# Designing an antibody Fv against a HicB family antitoxin

The target is a type II toxin-antitoxin system HicB family antitoxin from Legionellaceae.

Target sequence: MNPMKLTAVIEQDEFGFSAYIEQISGINTQGDDLNEVRDNLKEALSIIADIKGIHDYKITKEVIIDKSSSIHQTSRES

Starting design, an antibody Fv with a heavy chain (HC) and a light chain (LC), each numbered sequentially: VH: EVQLVESGGGLVQPGGSLRLSCAASGYIFLLYSINWVRQAPGKGLEWVGRIHPSKGTTQYSGKFKGRFTISADTSKNTAYLQMNSLRAEDTAVYYCARGPMGSRGELDVWGQGTLVTVSS VL: DIQMTQSPSSLSASVGDRVTITCRSSQSVLKYNRNNYLEWYQQKPGKAPKLLIYKASILQSGVPSRFSGSGSGTDFTLTISSLQPEDFATYYCFQSLKIPLTFGQGTKVEIK

Co-folded model of the target and the binder:
Amino acid sequence: MNPMKLTAVIEQDEFGFSAYIEQISGINTQGDDLNEVRDNLKEALSIIADIKGIHDYKITKEVIIDKSSSIHQTSRES
Amino acid sequence: EVQLVESGGGLVQPGGSLRLSCAASGYIFLLYSINWVRQAPGKGLEWVGRIHPSKGTTQYSGKFKGRFTISADTSKNTAYLQMNSLRAEDTAVYYCARGPMGSRGELDVWGQGTLVTVSS
Amino acid sequence: DIQMTQSPSSLSASVGDRVTITCRSSQSVLKYNRNNYLEWYQQKPGKAPKLLIYKASILQSGVPSRFSGSGSGTDFTLTISSLQPEDFATYYCFQSLKIPLTFGQGTKVEIK
């Protein structure tokens, strides 16, 4: 059987990063840099997947959304 | 309700040992750190150390390393503070407190504390 | 180690007063040029500390808006805009950037 293919969604704002797994609910984490939030997401995923009985999975896609640029563009242009 | 409850405090002689427990409930234990913080009577707060139960990694204030050991039993959602070679200056209320995963250290939930008295 | 120094060590104030407490760190607690790893805690006698503010300026859920934090790098301020009877307590700053994590010595806010 093929592993369950997962998408990591990473959102950046002025306070740092948050992340979740699109296909599995209950996996939400934070970090102050990109490497930290990736490491925290992988750790949270392994914990929640074990609780839910999901043992054959892989993150195959990562989407990064920069939410801070719309706020900063309007306030920091000058 | 997220809750931390310390236990195991009491009176102990200098040179003795004591193990404190921090029982956690109402959240997924493996997703957070557990920190130990102490407060001597009439004094300020002092961070002792922390454990990340998911990996078993620990960090200590250098003042306590070698005498104090932090551990966790993930099957019981419980962290421990093992204190050895106790001295009078270790007399304090000992709190456990929950912190986030990773390098952030804000302590958002605290137990009620347990008193350790080191006296002849 | 990062030393945290609070000022004043104690103060007396009346209900309704604006109260300002400062905290100075011996090294910068600013990371990524935007995140200050600095917290404020409130502690009432016989009780555990309560988180008020994290990352220097972010109010913890359930904390009244009269509390605010400001500052960056090494100099930080906790402000209570209009002191209430339940705010008479000891306040601690805390740096959470570098091991060992360290508290300030505390500031006791008392009834005048």

Every structure and every effect described here comes from a structure prediction model; nobody has measured binding.

## Glutamate for HC Ser103, isoleucine for HC Arg104

What happens when two neighbours in CDR-H3 change together, with glutamate in place of Ser103 and isoleucine in place of Arg104? The variant ranks far worse than the starting design, which stays the incumbent. Ser103 had hydrogen-bonded to the target's Glu36, and Arg104 to its Gln30. The model finds no binding position it trusts for the variant, so there are no new contacts to read. A likely factor is charge: glutamate at 103 would sit near another acid, Glu36.

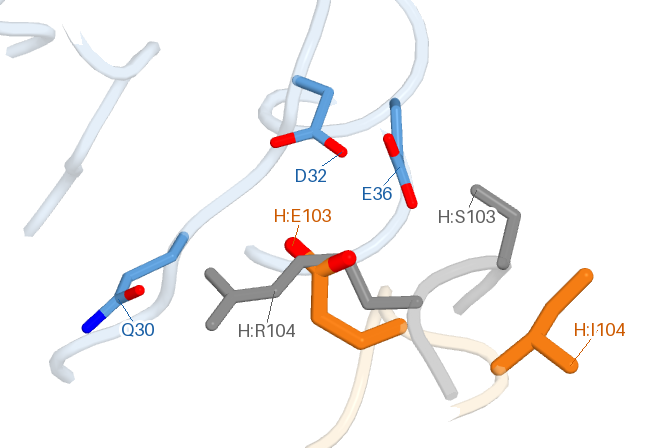
HC glutamate 103 and isoleucine 104 (orange) over the old side chains (gray), laid onto the earlier design's pose, with the target's Gln30, Asp32 and Glu36 in blue. Throughout, dashed lines are the polar contacts of just the one model drawn; the text counts only contacts that most of the models share.

## Lysine for LC Tyr32, isoleucine for LC Arg34

Can CDR-L1 take lysine in place of Tyr32 and isoleucine in place of Arg34? Predicted binding is stronger, and both edits are carried forward. Tyr32 had packed against the target's Asp32 and Asp33, with a hydrogen bond to Asp33; Lys32 forms a salt bridge with Asp33 instead. Arg34 had made only marginal contact, whereas Ile34 packs on the target's Phe15. The unchanged LC Lys31 also gains a salt bridge with Asp32. Positive charge facing acids, and a greasy side chain against an aromatic one, probably both suit this patch, but the pair was tried only together.

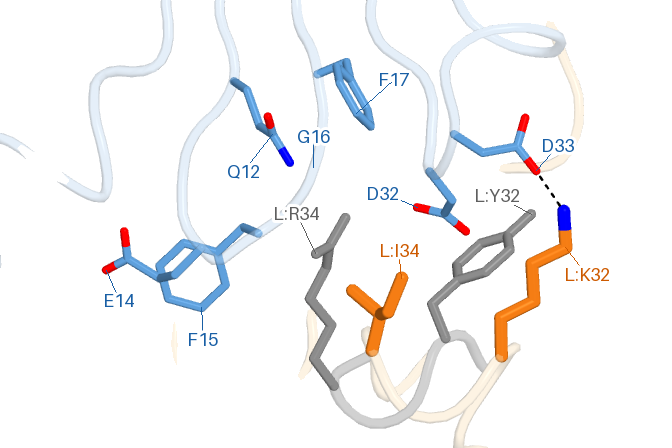
LC lysine 32 and isoleucine 34 beside the target's Phe15, Asp32 and Asp33.

## Tyrosine for HC Met101, aspartate for LC Tyr37

Would an aromatic ring serve in CDR-H3, with tyrosine in place of HC Met101, while aspartate takes the place of LC Tyr37 in CDR-L1? The variant underperforms the incumbent badly in silico and is dropped. Met101 had packed on the target's Asn40, Glu43 and Ala44, and Tyr37 had both packed on and hydrogen-bonded to its Asp32. No trustworthy pose emerges for the variant. Putting an acid opposite Asp32 invites repulsion, a plausible part of the loss, though tyrosine at 101 may contribute too.

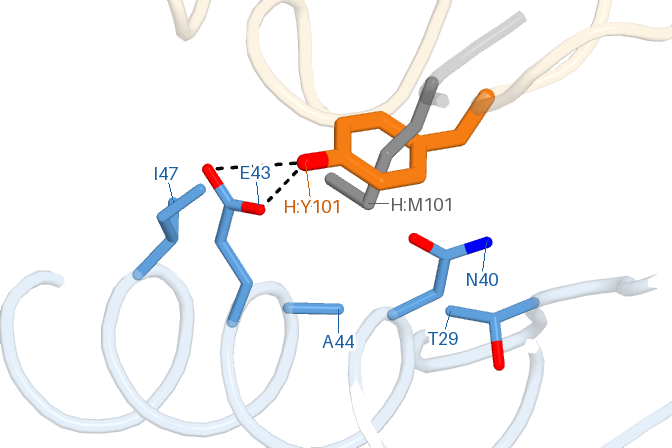
HC tyrosine 101 in place of methionine, near the target's Asn40, Glu43 and Ala44.

## Isoleucine for HC Met101, proline for LC Tyr37

What if HC Met101 gives way to isoleucine, still greasy but branched, and LC Tyr37 to proline? Predicted binding is weaker, though the drop is less severe than the last one, and the incumbent stands. Ile101 only grazes the target's Asn40 and Glu43 and no longer reaches Ala44. Pro37 makes no lasting contact, so the packing and hydrogen bond to Asp32 are gone. Proline's side chain cannot hydrogen-bond as tyrosine's can, which may explain part of the deficit.

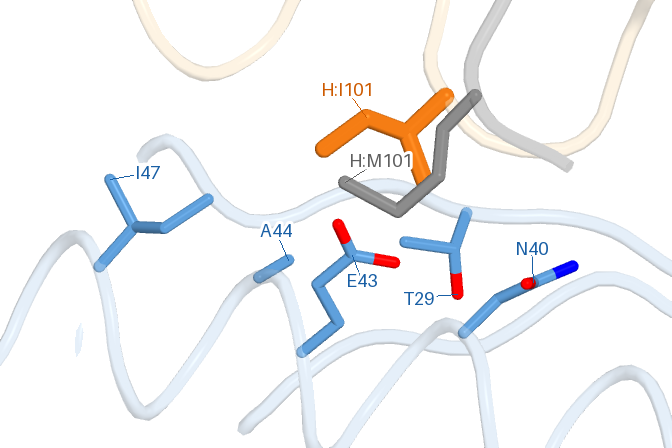
HC isoleucine 101 in place of methionine, near the target's Asn40, Glu43 and Ala44.

## Tryptophan for HC Met101, tyrosine for LC Asn35

Does more bulk help, with tryptophan in place of HC Met101 and tyrosine in place of LC Asn35 in CDR-L1? The variant comes out far behind in the prediction, and neither edit is kept. Asn35 had been busy: it hydrogen-bonded to the backbone of the target's Phe15, packed on that residue, and hydrogen-bonded to Asp32. The model gives no dependable pose for the replacement. Both new side chains are much larger than the old ones, so crowding is a reasonable suspicion, at either position or both.

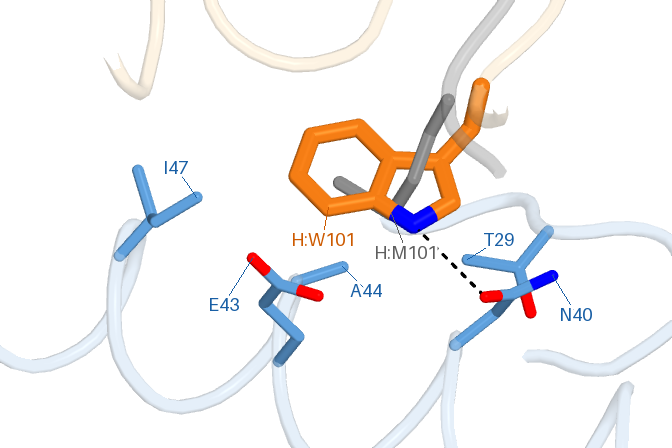
HC tryptophan 101 in place of methionine, near the target's Asn40, Glu43 and Ala44.

## Arginine for LC Lys31, aspartate for LC Ile99

How does the light chain respond to arginine in place of Lys31 in CDR-L1 and aspartate in place of Ile99 in CDR-L3? The variant ranks better and becomes the incumbent. Lys31 had a salt bridge with the target's Asp32; Arg31 bridges both Asp32 and Glu36. Position 99 has no steady target contact before or after, so the contacts assign it no role. There are trade-offs: LC Lys55 gains a hydrogen bond to Gln30, while HC Ser103 and Arg104 lose theirs to Glu36 and Gln30. Arginine's pairing with two acids is the likeliest benefit, but aspartate 99 came with it.

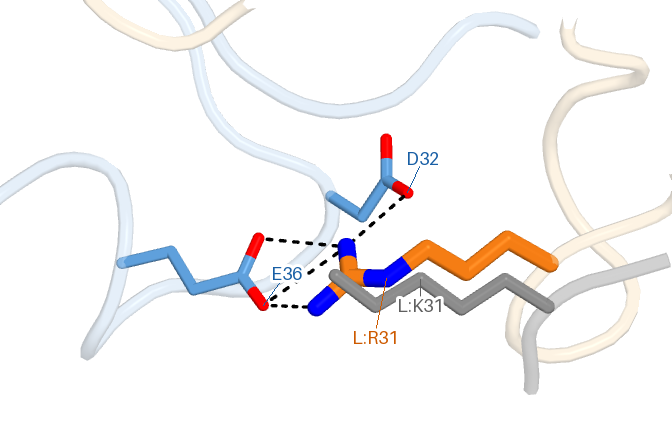
LC arginine 31 in place of lysine, beside the target's Asp32 and Glu36.

## Alanine for HC Leu31, leucine for LC Lys55

Can the interface spare some bulk and a charge, with alanine in place of HC Leu31 in CDR-H1 and leucine in place of LC Lys55 in CDR-L2? Predicted binding is much weaker, and the incumbent is unchanged. Leu31 had packed on the target's Ala44, Ile47 and Ile48; Ala31 holds none of them. Leu55 loses the hydrogen bond to Gln30 and only brushes Phe15. The whole pose shifts, bringing HC Ser103 and Arg104 back into contact without making up the loss. Alanine is probably too small to fill leucine's place.

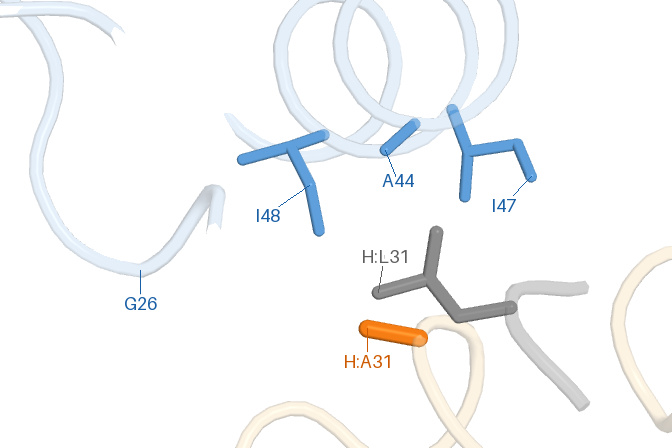
HC alanine 31 in place of leucine, near the target's Ala44, Ile47 and Ile48.

## Aspartate for HC Glu106, aspartate for LC Tyr37

Is a shorter acid enough in CDR-H3, with aspartate in place of HC Glu106, when aspartate also replaces LC Tyr37? This one falls far behind the incumbent in silico and is set aside. Glu106 had hydrogen-bonded to the target's Gln30, which Asp106 hardly meets. Asp37 keeps no steady contact with the target's Asp32, and LC Arg31 loses its bridge to Glu36. The shorter side chain at 106 and the like charges at 37 are both credible causes, and the variant cannot separate them.

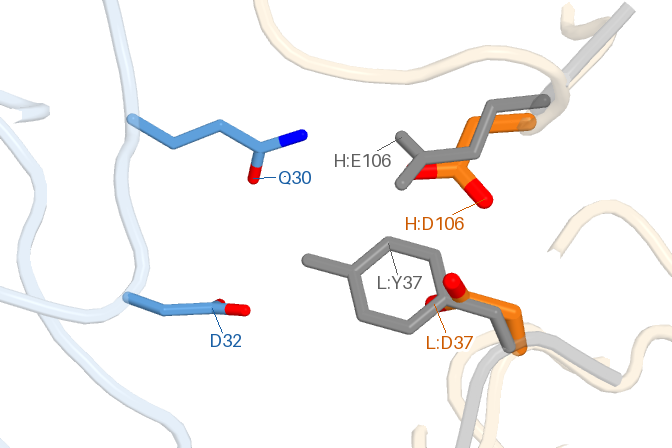
HC aspartate 106 and LC aspartate 37, with the target's Gln30 and Asp32.

## Threonine for HC Ile28, lysine for HC His52

What do threonine in place of Ile28 in CDR-H1 and lysine in place of His52 in CDR-H2 do to the heavy chain's side? The variant outperforms the incumbent in silico and replaces it. Thr28 still packs on the target's Ile48, as Ile28 did. His52 had no steady contact, while Lys52 forms a salt bridge with Glu43. That new pairing of opposite charges is the clearest gain on view, though threonine's share remains untested.

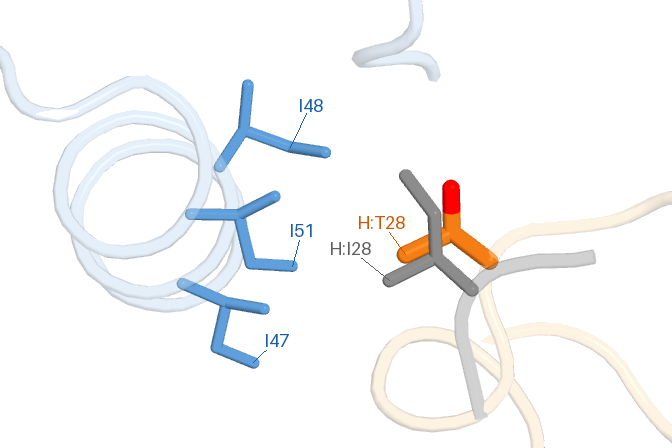
HC threonine 28 in place of isoleucine, near the target's Ile47, Ile48 and Ile51.

## Lysine for LC Arg31, tyrosine for LC Ile34

Are two of the CDR-L1 residues now in place replaceable, with lysine for Arg31 and tyrosine for Ile34? Predicted binding drops sharply, so Arg31 and Ile34 remain. Lys31 packs on the target's Asp32 but has no salt bridge, where Arg31 had bridged Asp32 and Glu36. Tyr34 skims Asp32 and Asp33 and gives up Ile34's packing on Phe15. Lost charge pairing and lost greasy contact could each contribute.

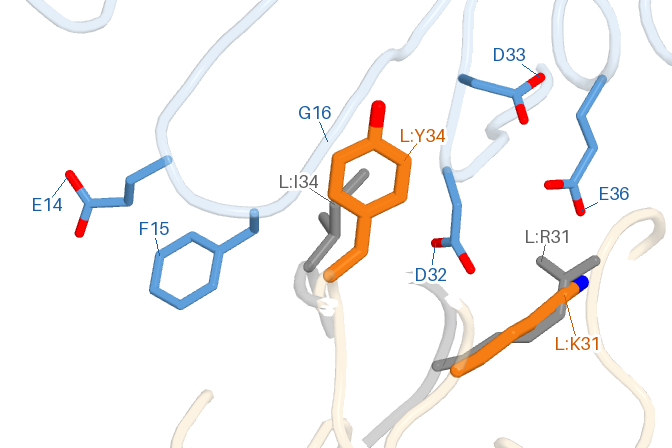
LC lysine 31 and tyrosine 34, near the target's Phe15, Asp32 and Glu36.

## Isoleucine for HC Thr28, lysine for LC Arg31

Suppose two earlier residues return at once, isoleucine in place of HC Thr28 and lysine in place of LC Arg31. How does that compare? It ranks far worse, and the incumbent holds. Ile28 packs on the target's Ile48 just as Thr28 does. Lys31 keeps the bridge to Asp32 but not the one to Glu36, and LC Lys55 loses its hydrogen bond to Gln30. The visible losses lie on the light chain, yet they seem modest beside so large a drop, and the contacts do not fully account for it.

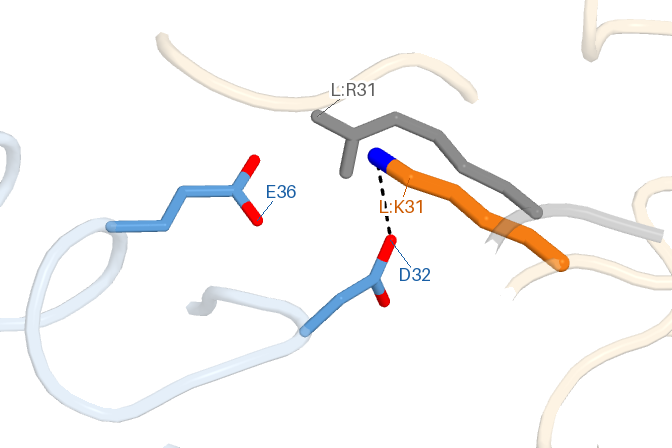
LC lysine 31 in place of arginine, beside the target's Asp32 and Glu36.

## Leucine for HC Met101, serine for LC Tyr37

Could leucine in place of HC Met101 pass as a near match, with serine in place of LC Tyr37? The variant trails in the prediction, by a plain rather than a large margin, and is not adopted. Leu101 packs on the target's Glu43 and Ala44, exactly as Met101 does. Ser37 loses all steady contact with Asp32, and LC Asn35 now packs on Asp32 instead of Phe15. The contacts point towards position 37, where serine is probably too small to replace tyrosine, but they do not prove it.

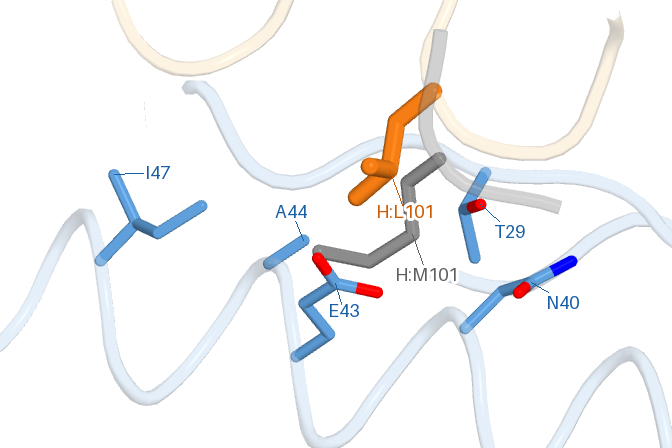
HC leucine 101 in place of methionine, near the target's Asn40, Glu43 and Ala44.

## Threonine for HC Leu30, phenylalanine for HC Leu31

How particular is CDR-H1 about its paired leucines, if threonine replaces Leu30 and phenylalanine replaces Leu31? Very, by this prediction: binding comes out far weaker, and both leucines stay. Leu30 had packed on the target's Ile47, and Leu31 on Ala44, Ile47 and Ile48. The variant has no pose worth interpreting. Threonine is smaller and more polar, phenylalanine larger, so either could disturb the greasy contact.

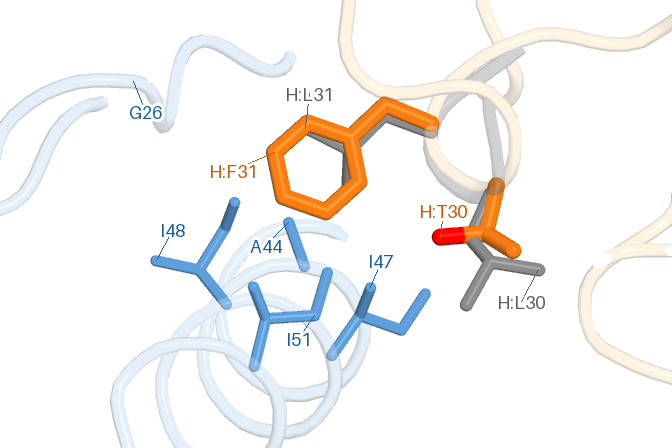
HC threonine 30 and phenylalanine 31 laid onto the earlier design's pose, near the target's Ala44, Ile47 and Ile48.

## Glutamine for HC Met101, lysine for LC Arg31

Would a polar side chain do better in CDR-H3, with glutamine in place of HC Met101 and lysine in place of LC Arg31? The variant lands far behind the incumbent in the prediction and goes no further. On paper Gln101 looks productive, with hydrogen bonds to the target's Thr29, Glu43 and the backbone of Asn40. It gives up the packing on Ala44, however, and Lys31 bridges only Glu36, not Asp32. Losing greasy contact and a charge pair may outweigh the added hydrogen bonds.

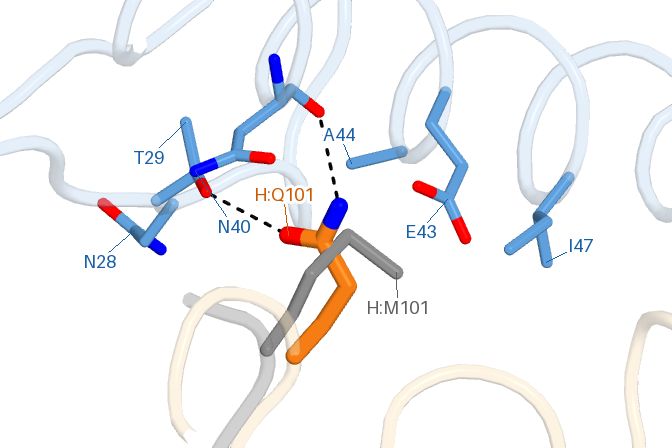
HC glutamine 101 in place of methionine, near the target's Thr29, Asn40 and Glu43.

## Lysine for HC Leu31, glycine for HC Glu106

Finally, can lysine stand in place of HC Leu31 while glycine takes the place of HC Glu106? Predicted binding is far weaker, and the incumbent remains. The edits remove Leu31's packing on the target's Ala44, Ile47 and Ile48, and Glu106's hydrogen bond to Gln30. The model offers no reliable pose. A charged group fits poorly among greasy residues, and glycine has no side chain to reach Gln30, so both edits are suspect.

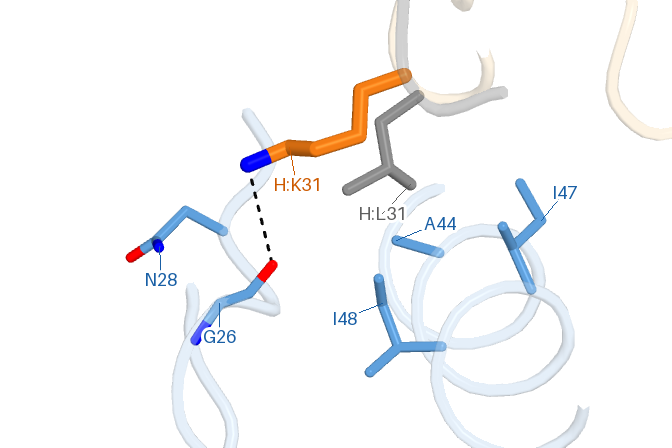
HC lysine 31 in place of leucine, near the target's Ala44, Ile47 and Ile48.

## The best design overall

The best design is the variant that brought in HC Thr28 and Lys52, on top of LC Arg31, Lys32, Ile34 and Asp99. It ranks far better than the start, and its predicted interface is moderately confident.

Final design: VH: EVQLVESGGGLVQPGGSLRLSCAASGYTFLLYSINWVRQAPGKGLEWVGRIKPSKGTTQYSGKFKGRFTISADTSKNTAYLQMNSLRAEDTAVYYCARGPMGSRGELDVWGQGTLVTVSS VL: DIQMTQSPSSLSASVGDRVTITCRSSQSVLRKNINNYLEWYQQKPGKAPKLLIYKASILQSGVPSRFSGSGSGTDFTLTISSLQPEDFATYYCFQSLKDPLTFGQGTKVEIK

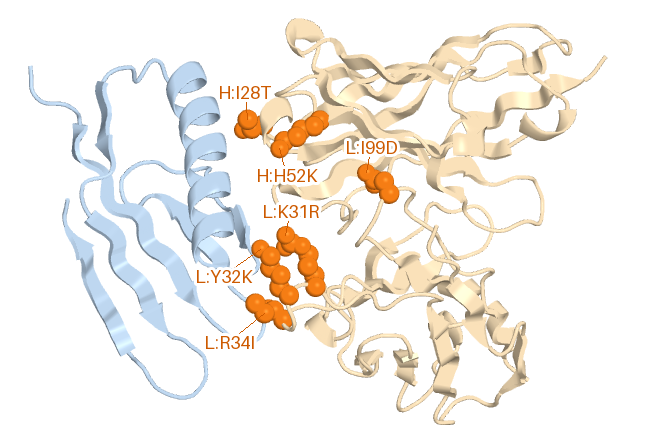
The whole final complex, target pale blue and binder pale orange, with the side chains that differ from the start as orange spheres.

## What this target wants from a binder

The predictions favor a binder that matches two kinds of surface. Against the target's Ala44, Ile47 and Ile48, they favor leucines at HC 30 and 31. Alanine, phenylalanine and lysine at 31 all came with large losses, though always alongside another edit. HC Met101 is best left alone: no replacement tried there ranked better, whether aromatic, branched or polar, but each had a partner edit.

Against the acids, they favor positive charge: HC Lys52 and Lys55 facing Glu43, and LC Arg31 and Lys32 facing Asp32, Asp33 and Glu36. Lysine at LC 31 never matched arginine once arginine was in place, again only in paired tests. Avoid adding acids close to this patch.

Between these surfaces, LC Ile34 and Asn35 suit Phe15, LC Tyr37 suits Asp32, and HC Glu106 and LC Lys55 reach Gln30. Changes at these positions coincided with losses, so keep them until single edits can separate their effects. A new hydrogen bond alone is no reason to give up greasy packing or a charge pair.